The antibody Fv covered a largely helical surface of super-infection exclusion protein B from Gammaproteobacteria, where glutamates bordered a patch of methionine, small aliphatic and aromatic side chains. All structures and binding outcomes described here came from prediction, and none was measured.

Target sequence: IKMQNDKVRSVIQNLTEEQSMVLCAALNEGRKYVVTSKQFPYISELIELGVLNKTFSRWNGKHILFPIEDIYWTELVASYDPYNIEIKPRPRSK

Starting design: VH: EVQLQQSGTVLARPGASVKMSCEASGYTSNEEFSHWLKKRPGQGLEWIGTILLELGVTSYNQRFKGKAKLTAVTSTSTAYMELSSLTNEDSAVYYCTRGLYAPGYGSYIAYWGQGTTLTVSS VL: DIQMTQTTSSLSASLGDRVTISCRASQDISNKLTWYQQKPDGTVKLLIYYASNLQSGVPSRFSGSGSGTDYSLTISNLEQEDVANYFCQQNKRLKLTFGGGTKLEIK

This is the structural model for those sequences.
């Protein structure tokens, strides 16, 4: 559990700009999935990191929807600053 | 070949708004991000903001929040920038760009438009 | 903010020379540095991405090097067509910043 939480925080602290922008879009809309027209390289990276789930992805007639894994979503919500539209690593909780 | 065609020179009055365009042609299918840049004489290039064309998601330099608005029309592969409440500080050449994404390396700007000159006369 | 500095604003050299253009970042940018060539007609062309990777179609006499905060573009066997403004850019952060440029001339 501690190792998993450290991994989740490390991944969030090291998101690329492109990765952050697509995750912020999901956070801003309150949707636990990323919407994309295709599997761009930064989407593939998020899948490789374990942030996005490819196995349960679905096509909605226009876009591919990639679910965000629960352990990442929880930390992303806690880290999201909607005023500045950015993901900020937050101080370690107790 | 990817080419970025920007709209023509704009002359505007203080307080007005202007919307300029950037149309991409070619077949760069892994390209989604468009960065907008400002160049004033005697100053370096300044990043205004970025738009993900398919989703319309934007990120702005804090200095341009409320000044610039980025939008896109994916069917024509065209990005737009609107500048509002113009002052002579907005007189500049504005560039649109498109990037490539290299797995493991990240994003980098690969293609530049020719620039749109905006002159705001007091 | 990450500031990019090119201390040499203008450089004169002879045909066939090897020239080196420097770019310094105010903090580590982990090789996320790009070099551009802007020709006198205003067109901008990508030369080098990720500090040292040569873009397809760029002559091999161009090379990039450096790490951390200090980066260089080297042009060997200088040709007349290399008359241009050369500037660097970091993309470590989404707030992109650019060097002021180095104008290369042939004497």
């Amino acid at each position: 559990i501690k190792m998993q939480n450290d991994k989740v925080r490390s991944v969030i602290q090291n998101l690329t700009e492109e990765q952050s922008m697509v995750l912020c879009a999901a956070l801003n809309e309150g949707r636990k999935y990323v919407v994309t027209s295709k599997q761009f390289p930064y989407i593939s990276e998020l899948i490789e990191l374990g942030v996005l789930n490819k196995t349960f992805s679905r096509w909605n007639g226009k876009h591919i929807l990639f679910p965000i894994e629960d352990i990442y979503w929880t930390e992303l919500v806690a880290s999201y600053d909607p005023y500045n539209i950015e993901i900020k690593p937050r101080p370690r909780s107790k | 070949e990817v080419q970025l065609q920007q709209s023509g020179t704009v002359l505007a009055r203080p307080g007005a708004s202007v919307k300029m365009s950037c149309e991409a042609s070619g077949y760069t299918s892994n390209e989604e991000f468009s960065h907008w840049l400002k160049k004033r004489p005697g100053q370096g290039l300044e990043w205004i903001g970025t738009i993900l064309l398919e989703l319309g998601v934007t990120s702005y330099n804090q200095r341009f929040k409320g000044k610039a608005k980025l939008t896109a029309v994916t069917s024509t592969s065209t990005a737009y920038m609107e500048l509002s409440s113009l002052t002579n500080e907005d007189s500049a050449v504005y560039y649109c760009t498109r990037g490539l994404y290299a797995p493991g390396y990240g994003s980098y700007i690969a293609y530049w438009g020719q620039g749109t000159t905006l002159t705001v006369s007091s | 903010d990450i500031q990019m500095t090119q201390t040499t604003s203008s450089l004169s050299a002879s045909l066939g020379d090897r020239v080196t253009i420097s770019c310094r970042a105010s903090q580590d940018i982990s090789n996320k540095l790009t070099w551009y060539q802007q020709k006198p007609d205003g067109t901008v062309k990508l030369l080098i991405y990720y500090a040292s990777n040569l873009q397809s179609g760029v002559p091999s006499r161009f090379s990039g090097s450096g790490s951390g905060t200090d980066y260089s573009l080297t042009i060997s066997n200088l040709e007349q067509e290399d008359v241009a403004n050369y500037f660097c850019q970091q993309n470590k952060r989404l707030k992109l910043t650019f060097g002021g440029g180095t104008k290369l001339e042939i004497k």

Binder residues are marked HC (heavy chain) or LC (light chain), and unmarked residues belong to the target. Numbering is sequential along each chain. In the starting model, CDR-H2 lay over M21, CDR-H1 reached E18, K38 and F40, CDR-H3 met E18, P41, Y42 and E45, and CDR-L3 touched E17. Each variant was built on and compared with the best design so far, called the template.

HC L52Y replaced a CDR-H2 leucine that rested against M21. The variant ranked lower and was not retained. It could not be placed reliably on the target, possibly because a rigid phenol ring needed more room than this site offered.

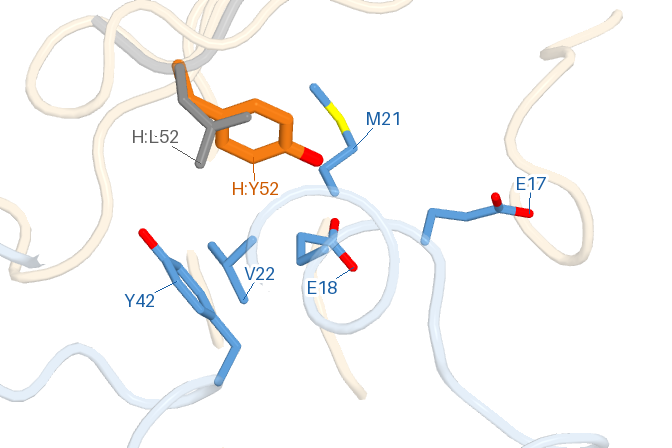
HC L52Y laid onto the template's pose near E17, E18, M21, V22 and Y42, with the old side chain gray, the new one orange and target residues blue. These views use one predicted model apiece and draw its polar contacts as dashes; a bond that most other predictions lack is treated as absent in the text.

HC Y101I altered the CDR-H3 tyrosine that contacted E18, P41, Y42 and E45 and hydrogen-bonded to E45. The mutation was predicted to impair binding, and the docking became uncertain. Isoleucine has no hydroxyl to offer E45 and probably could not span the same surface.

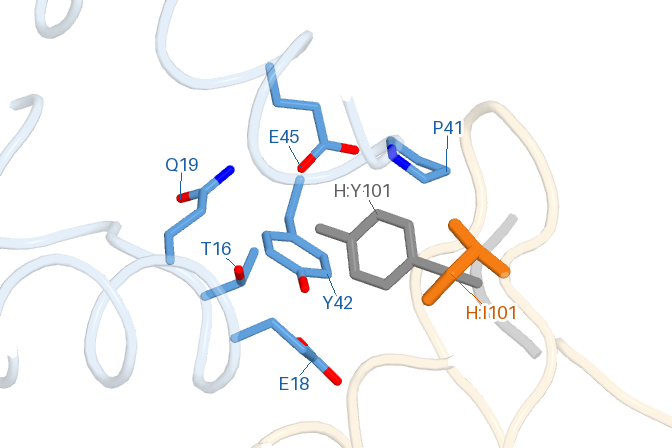
HC Y101I laid onto the template's pose near E18, P41, Y42 and E45.

LC R93L removed a CDR-L3 arginine with no consistent target contact. The result was a poorer predicted binder without a well-defined pose. Direct contacts did not explain this, although a positive charge may have helped near the acidic surface.

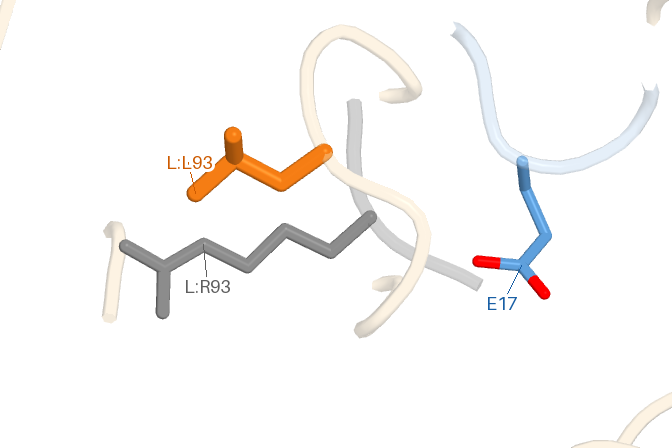
LC R93L with target E17.

HC S29F changed a CDR-H1 serine whose backbone hydrogen-bonded to K38. The modelled interaction got weaker, and no dependable complex emerged. Because that bond came from the main chain, the bulky ring may have acted by disturbing the loop's shape.

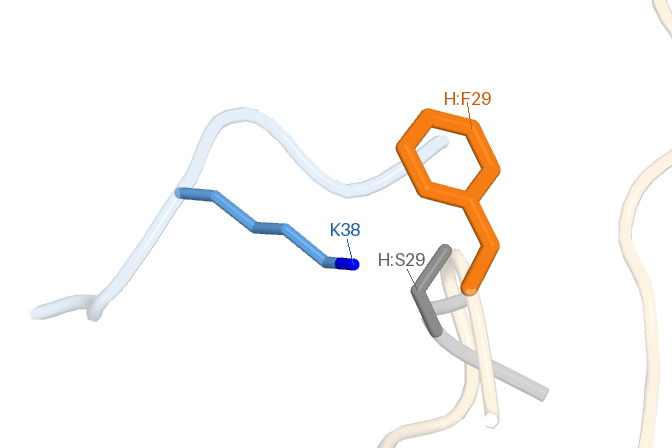
HC S29F with target K38.

HC F33Y added a hydroxyl to the CDR-H1 ring lying against E18. This variant ranked lower, and its position on the target was unresolved. The hydroxyl may have crowded the site or been buried without a partner.

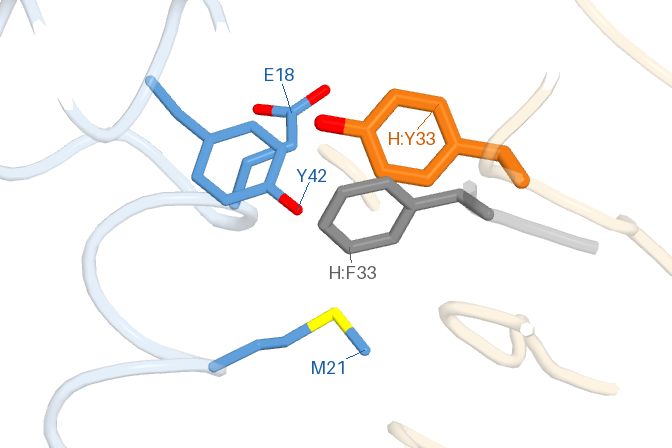
HC F33Y with target E18, M21 and Y42.

HC S59D put a carboxylate where a CDR-H2 serine had contacted M21. Predicted binding was essentially unchanged, so the template was kept. The aspartate only grazed M21, while HC L55 reached H63 and HC E31 came near the like-charged E18. These gains and costs may have cancelled.

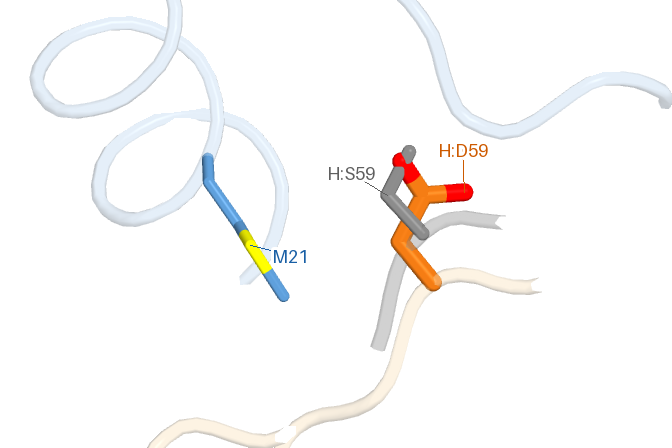
HC S59D with target M21.

HC Y101D substituted a short acid for the tyrosine spanning E18, P41, Y42 and E45. Binding was predicted to suffer, and no reliable pose was found. As with isoleucine, loss of the ring and hydroxyl was the likely cause, perhaps compounded here by repulsion from the glutamates.

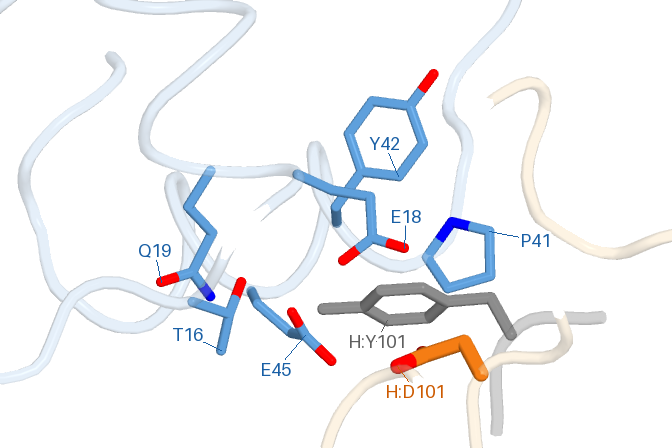
HC Y101D with target E18, P41, Y42 and E45.

LC K95P replaced a CDR-L3 lysine that made no lasting contact with the target. The mutation was predicted to improve binding, and the variant became the template. Proline did not engage the target either, but HC H35 gained a hydrogen bond to E17, HC T50 settled against E17, and HC L55 contacted F40 while HC E32 left it. Proline restricts the backbone, so it probably acted indirectly by shaping the loop.

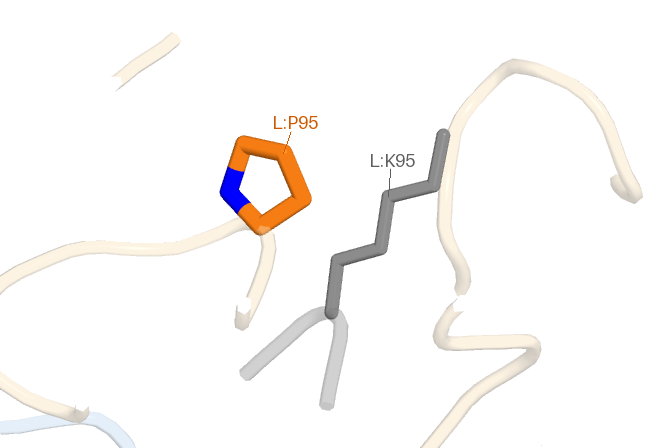
LC K95P, with no target residue near enough to be drawn.

LC L94Y exchanged the adjacent leucine, which leaned on E17, for tyrosine. The modelled interaction got much stronger, and the mutation was carried forward. The tyrosine lay against both E17 and M21, and its backbone hydrogen-bonded to E17. The binder shifted, bringing HC N30 onto P41, HC E32 back onto F40 and HC F33 onto M21, while HC H35 and HC T50 released E17. The ring probably helped by bridging the acidic edge and the hydrophobic patch.

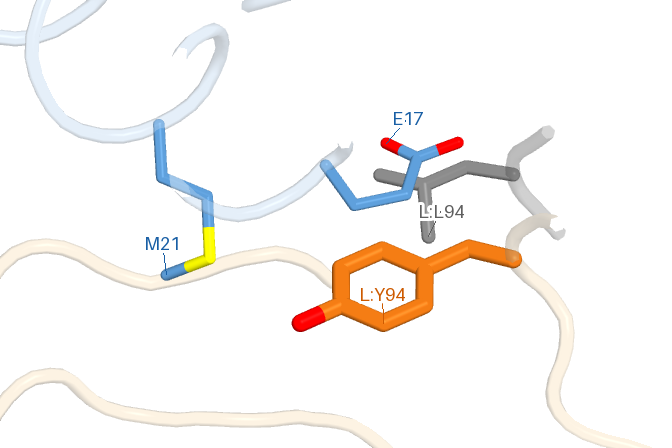
LC L94Y with target E17 and M21.

HC L52F enlarged a leucine that now only brushed M21, V22 and Y42. The variant was a poorer predicted binder, even though the phenylalanine made contact with V22 and F40. Together with the earlier tyrosine result, this suggested that an aromatic ring fitted the position less well than leucine.

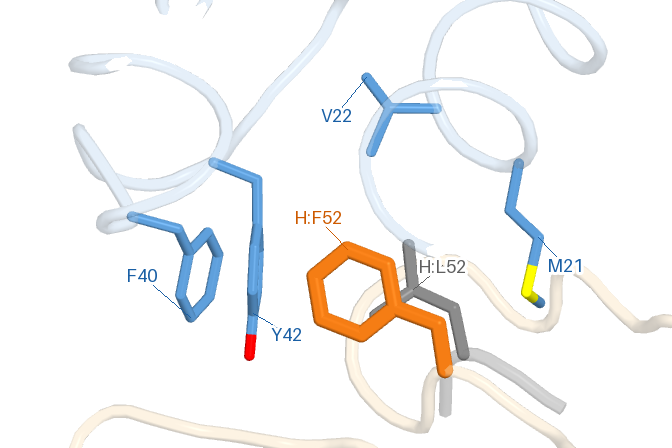
HC L52F with target M21, V22, F40 and Y42.

LC Y94N put a small amide in place of the ring bridging E17 and M21. It ranked far below the template. The asparagine scarcely reached E17, and the binder moved: HC T50 returned to E17 and HC L52 to M21, but HC F33 lost M21 and Y42, and framework residue HC K65 lost a hydrogen bond to N84. This partial reversal suggested that the tyrosine had supported the whole binding orientation.

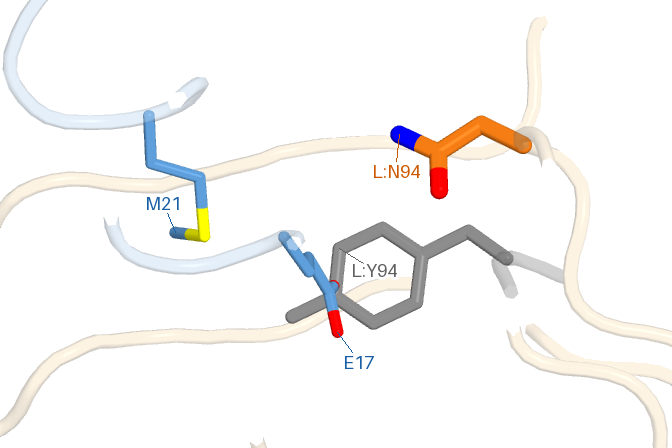
LC Y94N with target E17 and M21.

HC S107D introduced an acid at a CDR-H3 serine that sat against E18. The variant was a better predicted binder and became the template. The aspartate kept that contact and formed a backbone hydrogen bond to E18, despite the closeness of the two negative charges. HC L52 gained contact with Y42, HC L55 with V22 and HC V57 with C24, while HC N30 left P41. The hydrogen bond and closer CDR-H2 packing may have outweighed the repulsion.

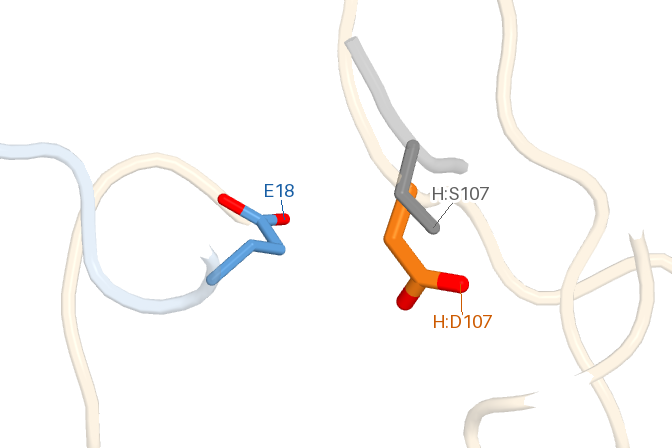
HC S107D with target E18.

LC Y94S reduced the tyrosine on E17 and M21 to a serine. The mutation was predicted to impair binding severely, leaving no trustworthy pose. A hydroxyl alone apparently could not stand in for the ring, in keeping with the leucine and asparagine results.

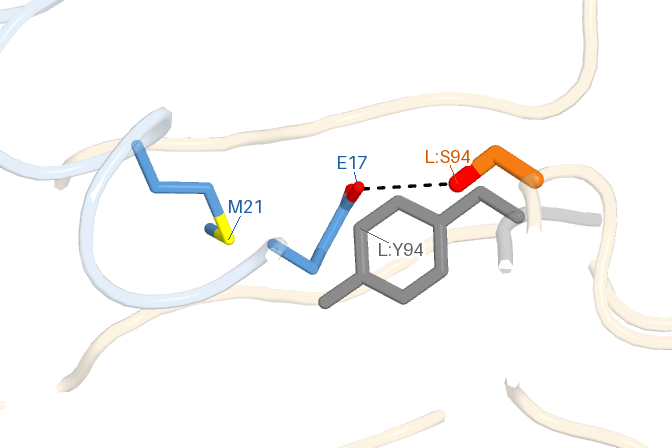
LC Y94S with target E17 and M21.

LC L96Y placed a ring at a CDR-L3 leucine that had no stable target contact. The variant ranked about level with the template and was not adopted. The tyrosine just skimmed E18 and HC N30 gained contact with F40, apparently too little to matter.

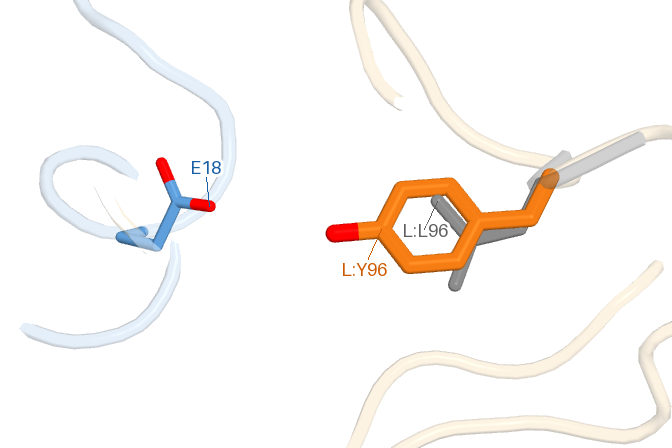
LC L96Y with target E18.

HC E32L swapped the CDR-H1 glutamate resting on F40 for a hydrophobic residue. The modelled interaction weakened. Leucine held no persistent contact, and HC L55 lost V22 and A25 while HC V57 lost C24. The longer glutamate may have helped to seat the neighbouring CDR-H2 as well as reach F40.

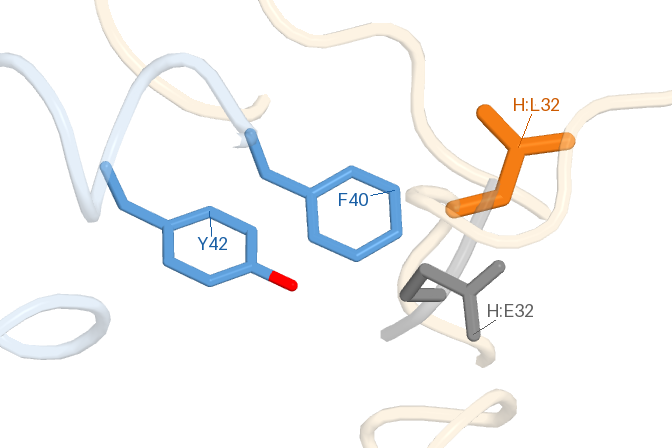
HC E32L with target F40 and Y42.

HC G99A added a methyl group to a CDR-H3 glycine that did not consistently touch the target. The result was a far poorer predicted binder. Alanine made no regular contact either, so the contacts offered no explanation. The loop may have required glycine's small size or backbone freedom.

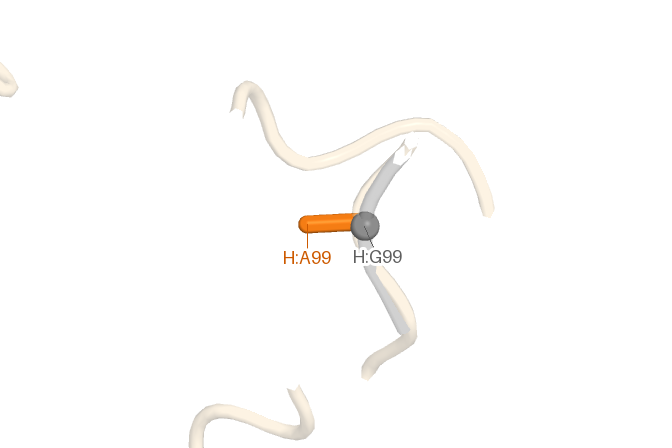
HC G99A, with no target residue near enough to be drawn.

HC G106E gave an acidic side chain to a CDR-H3 glycine in marginal contact with E18. The variant ranked much lower and could not be docked with confidence. Crowding, repulsion from E18 and lost backbone flexibility were all plausible causes.

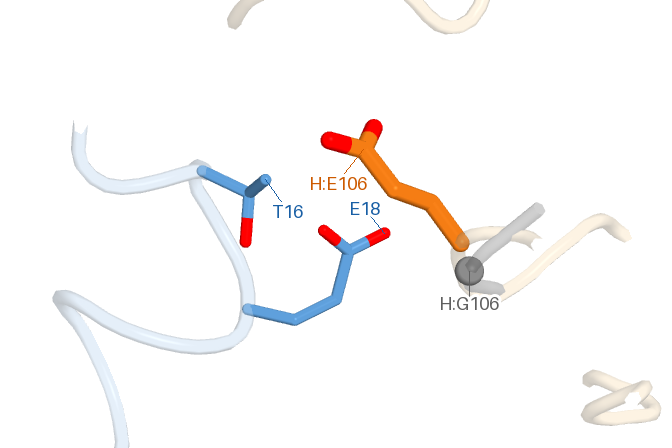
HC G106E laid onto the template's pose near T16 and E18.

The best design combined LC L94Y/K95P with HC S107D. It ranked far above the starting design, and its interface was predicted with confidence.

Final design: VH: EVQLQQSGTVLARPGASVKMSCEASGYTSNEEFSHWLKKRPGQGLEWIGTILLELGVTSYNQRFKGKAKLTAVTSTSTAYMELSSLTNEDSAVYYCTRGLYAPGYGDYIAYWGQGTTLTVSS VL: DIQMTQTTSSLSASLGDRVTISCRASQDISNKLTWYQQKPDGTVKLLIYYASNLQSGVPSRFSGSGSGTDYSLTISNLEQEDVANYFCQQNKRYPLTFGGGTKLEIK

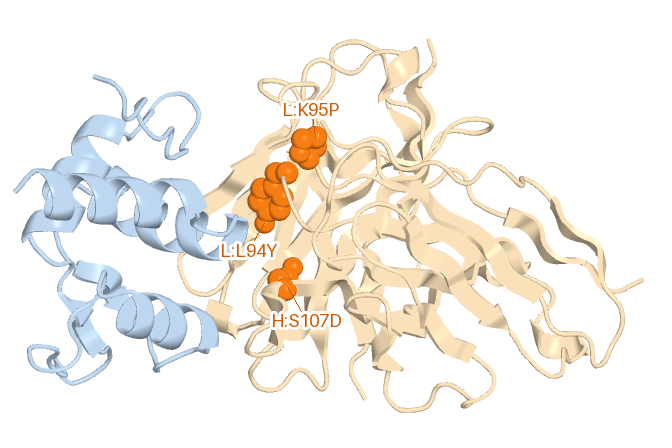
The final complex, with the target pale blue, the binder pale orange and side chains that differ from the start as orange spheres.

Against this target, the predictions favored aromatic residues that joined the glutamates to the hydrophobic patch: tyrosine at LC 94 across E17 and M21, tyrosine at HC 101 across E18, P41 and Y42 with a hydrogen bond to E45, and phenylalanine at HC 33 against E18, M21 and Y42. The aliphatic HC L52, HC L55 and HC V57 together covered M21, V22, C24, A25 and Y42. At the rim, HC E54 hydrogen-bonded to T36 and S37, and HC K65 to N84. Of these aliphatic and rim positions, only HC 52 was varied. The models also preferred proline at LC 95, aspartate at HC 107, glutamate at HC 32 and glycine at HC 99 and HC 106, so residues with little or no contact mattered too.

The predictions argued against smaller replacements for either key tyrosine, rings at HC 29 or HC 52, a hydroxyl on HC F33, and leucine at HC 32 or LC 93. Charge alone was a poor guide, since near E18 an acid was predicted to improve binding at HC 107 but to impair it at HC 101 and HC 106.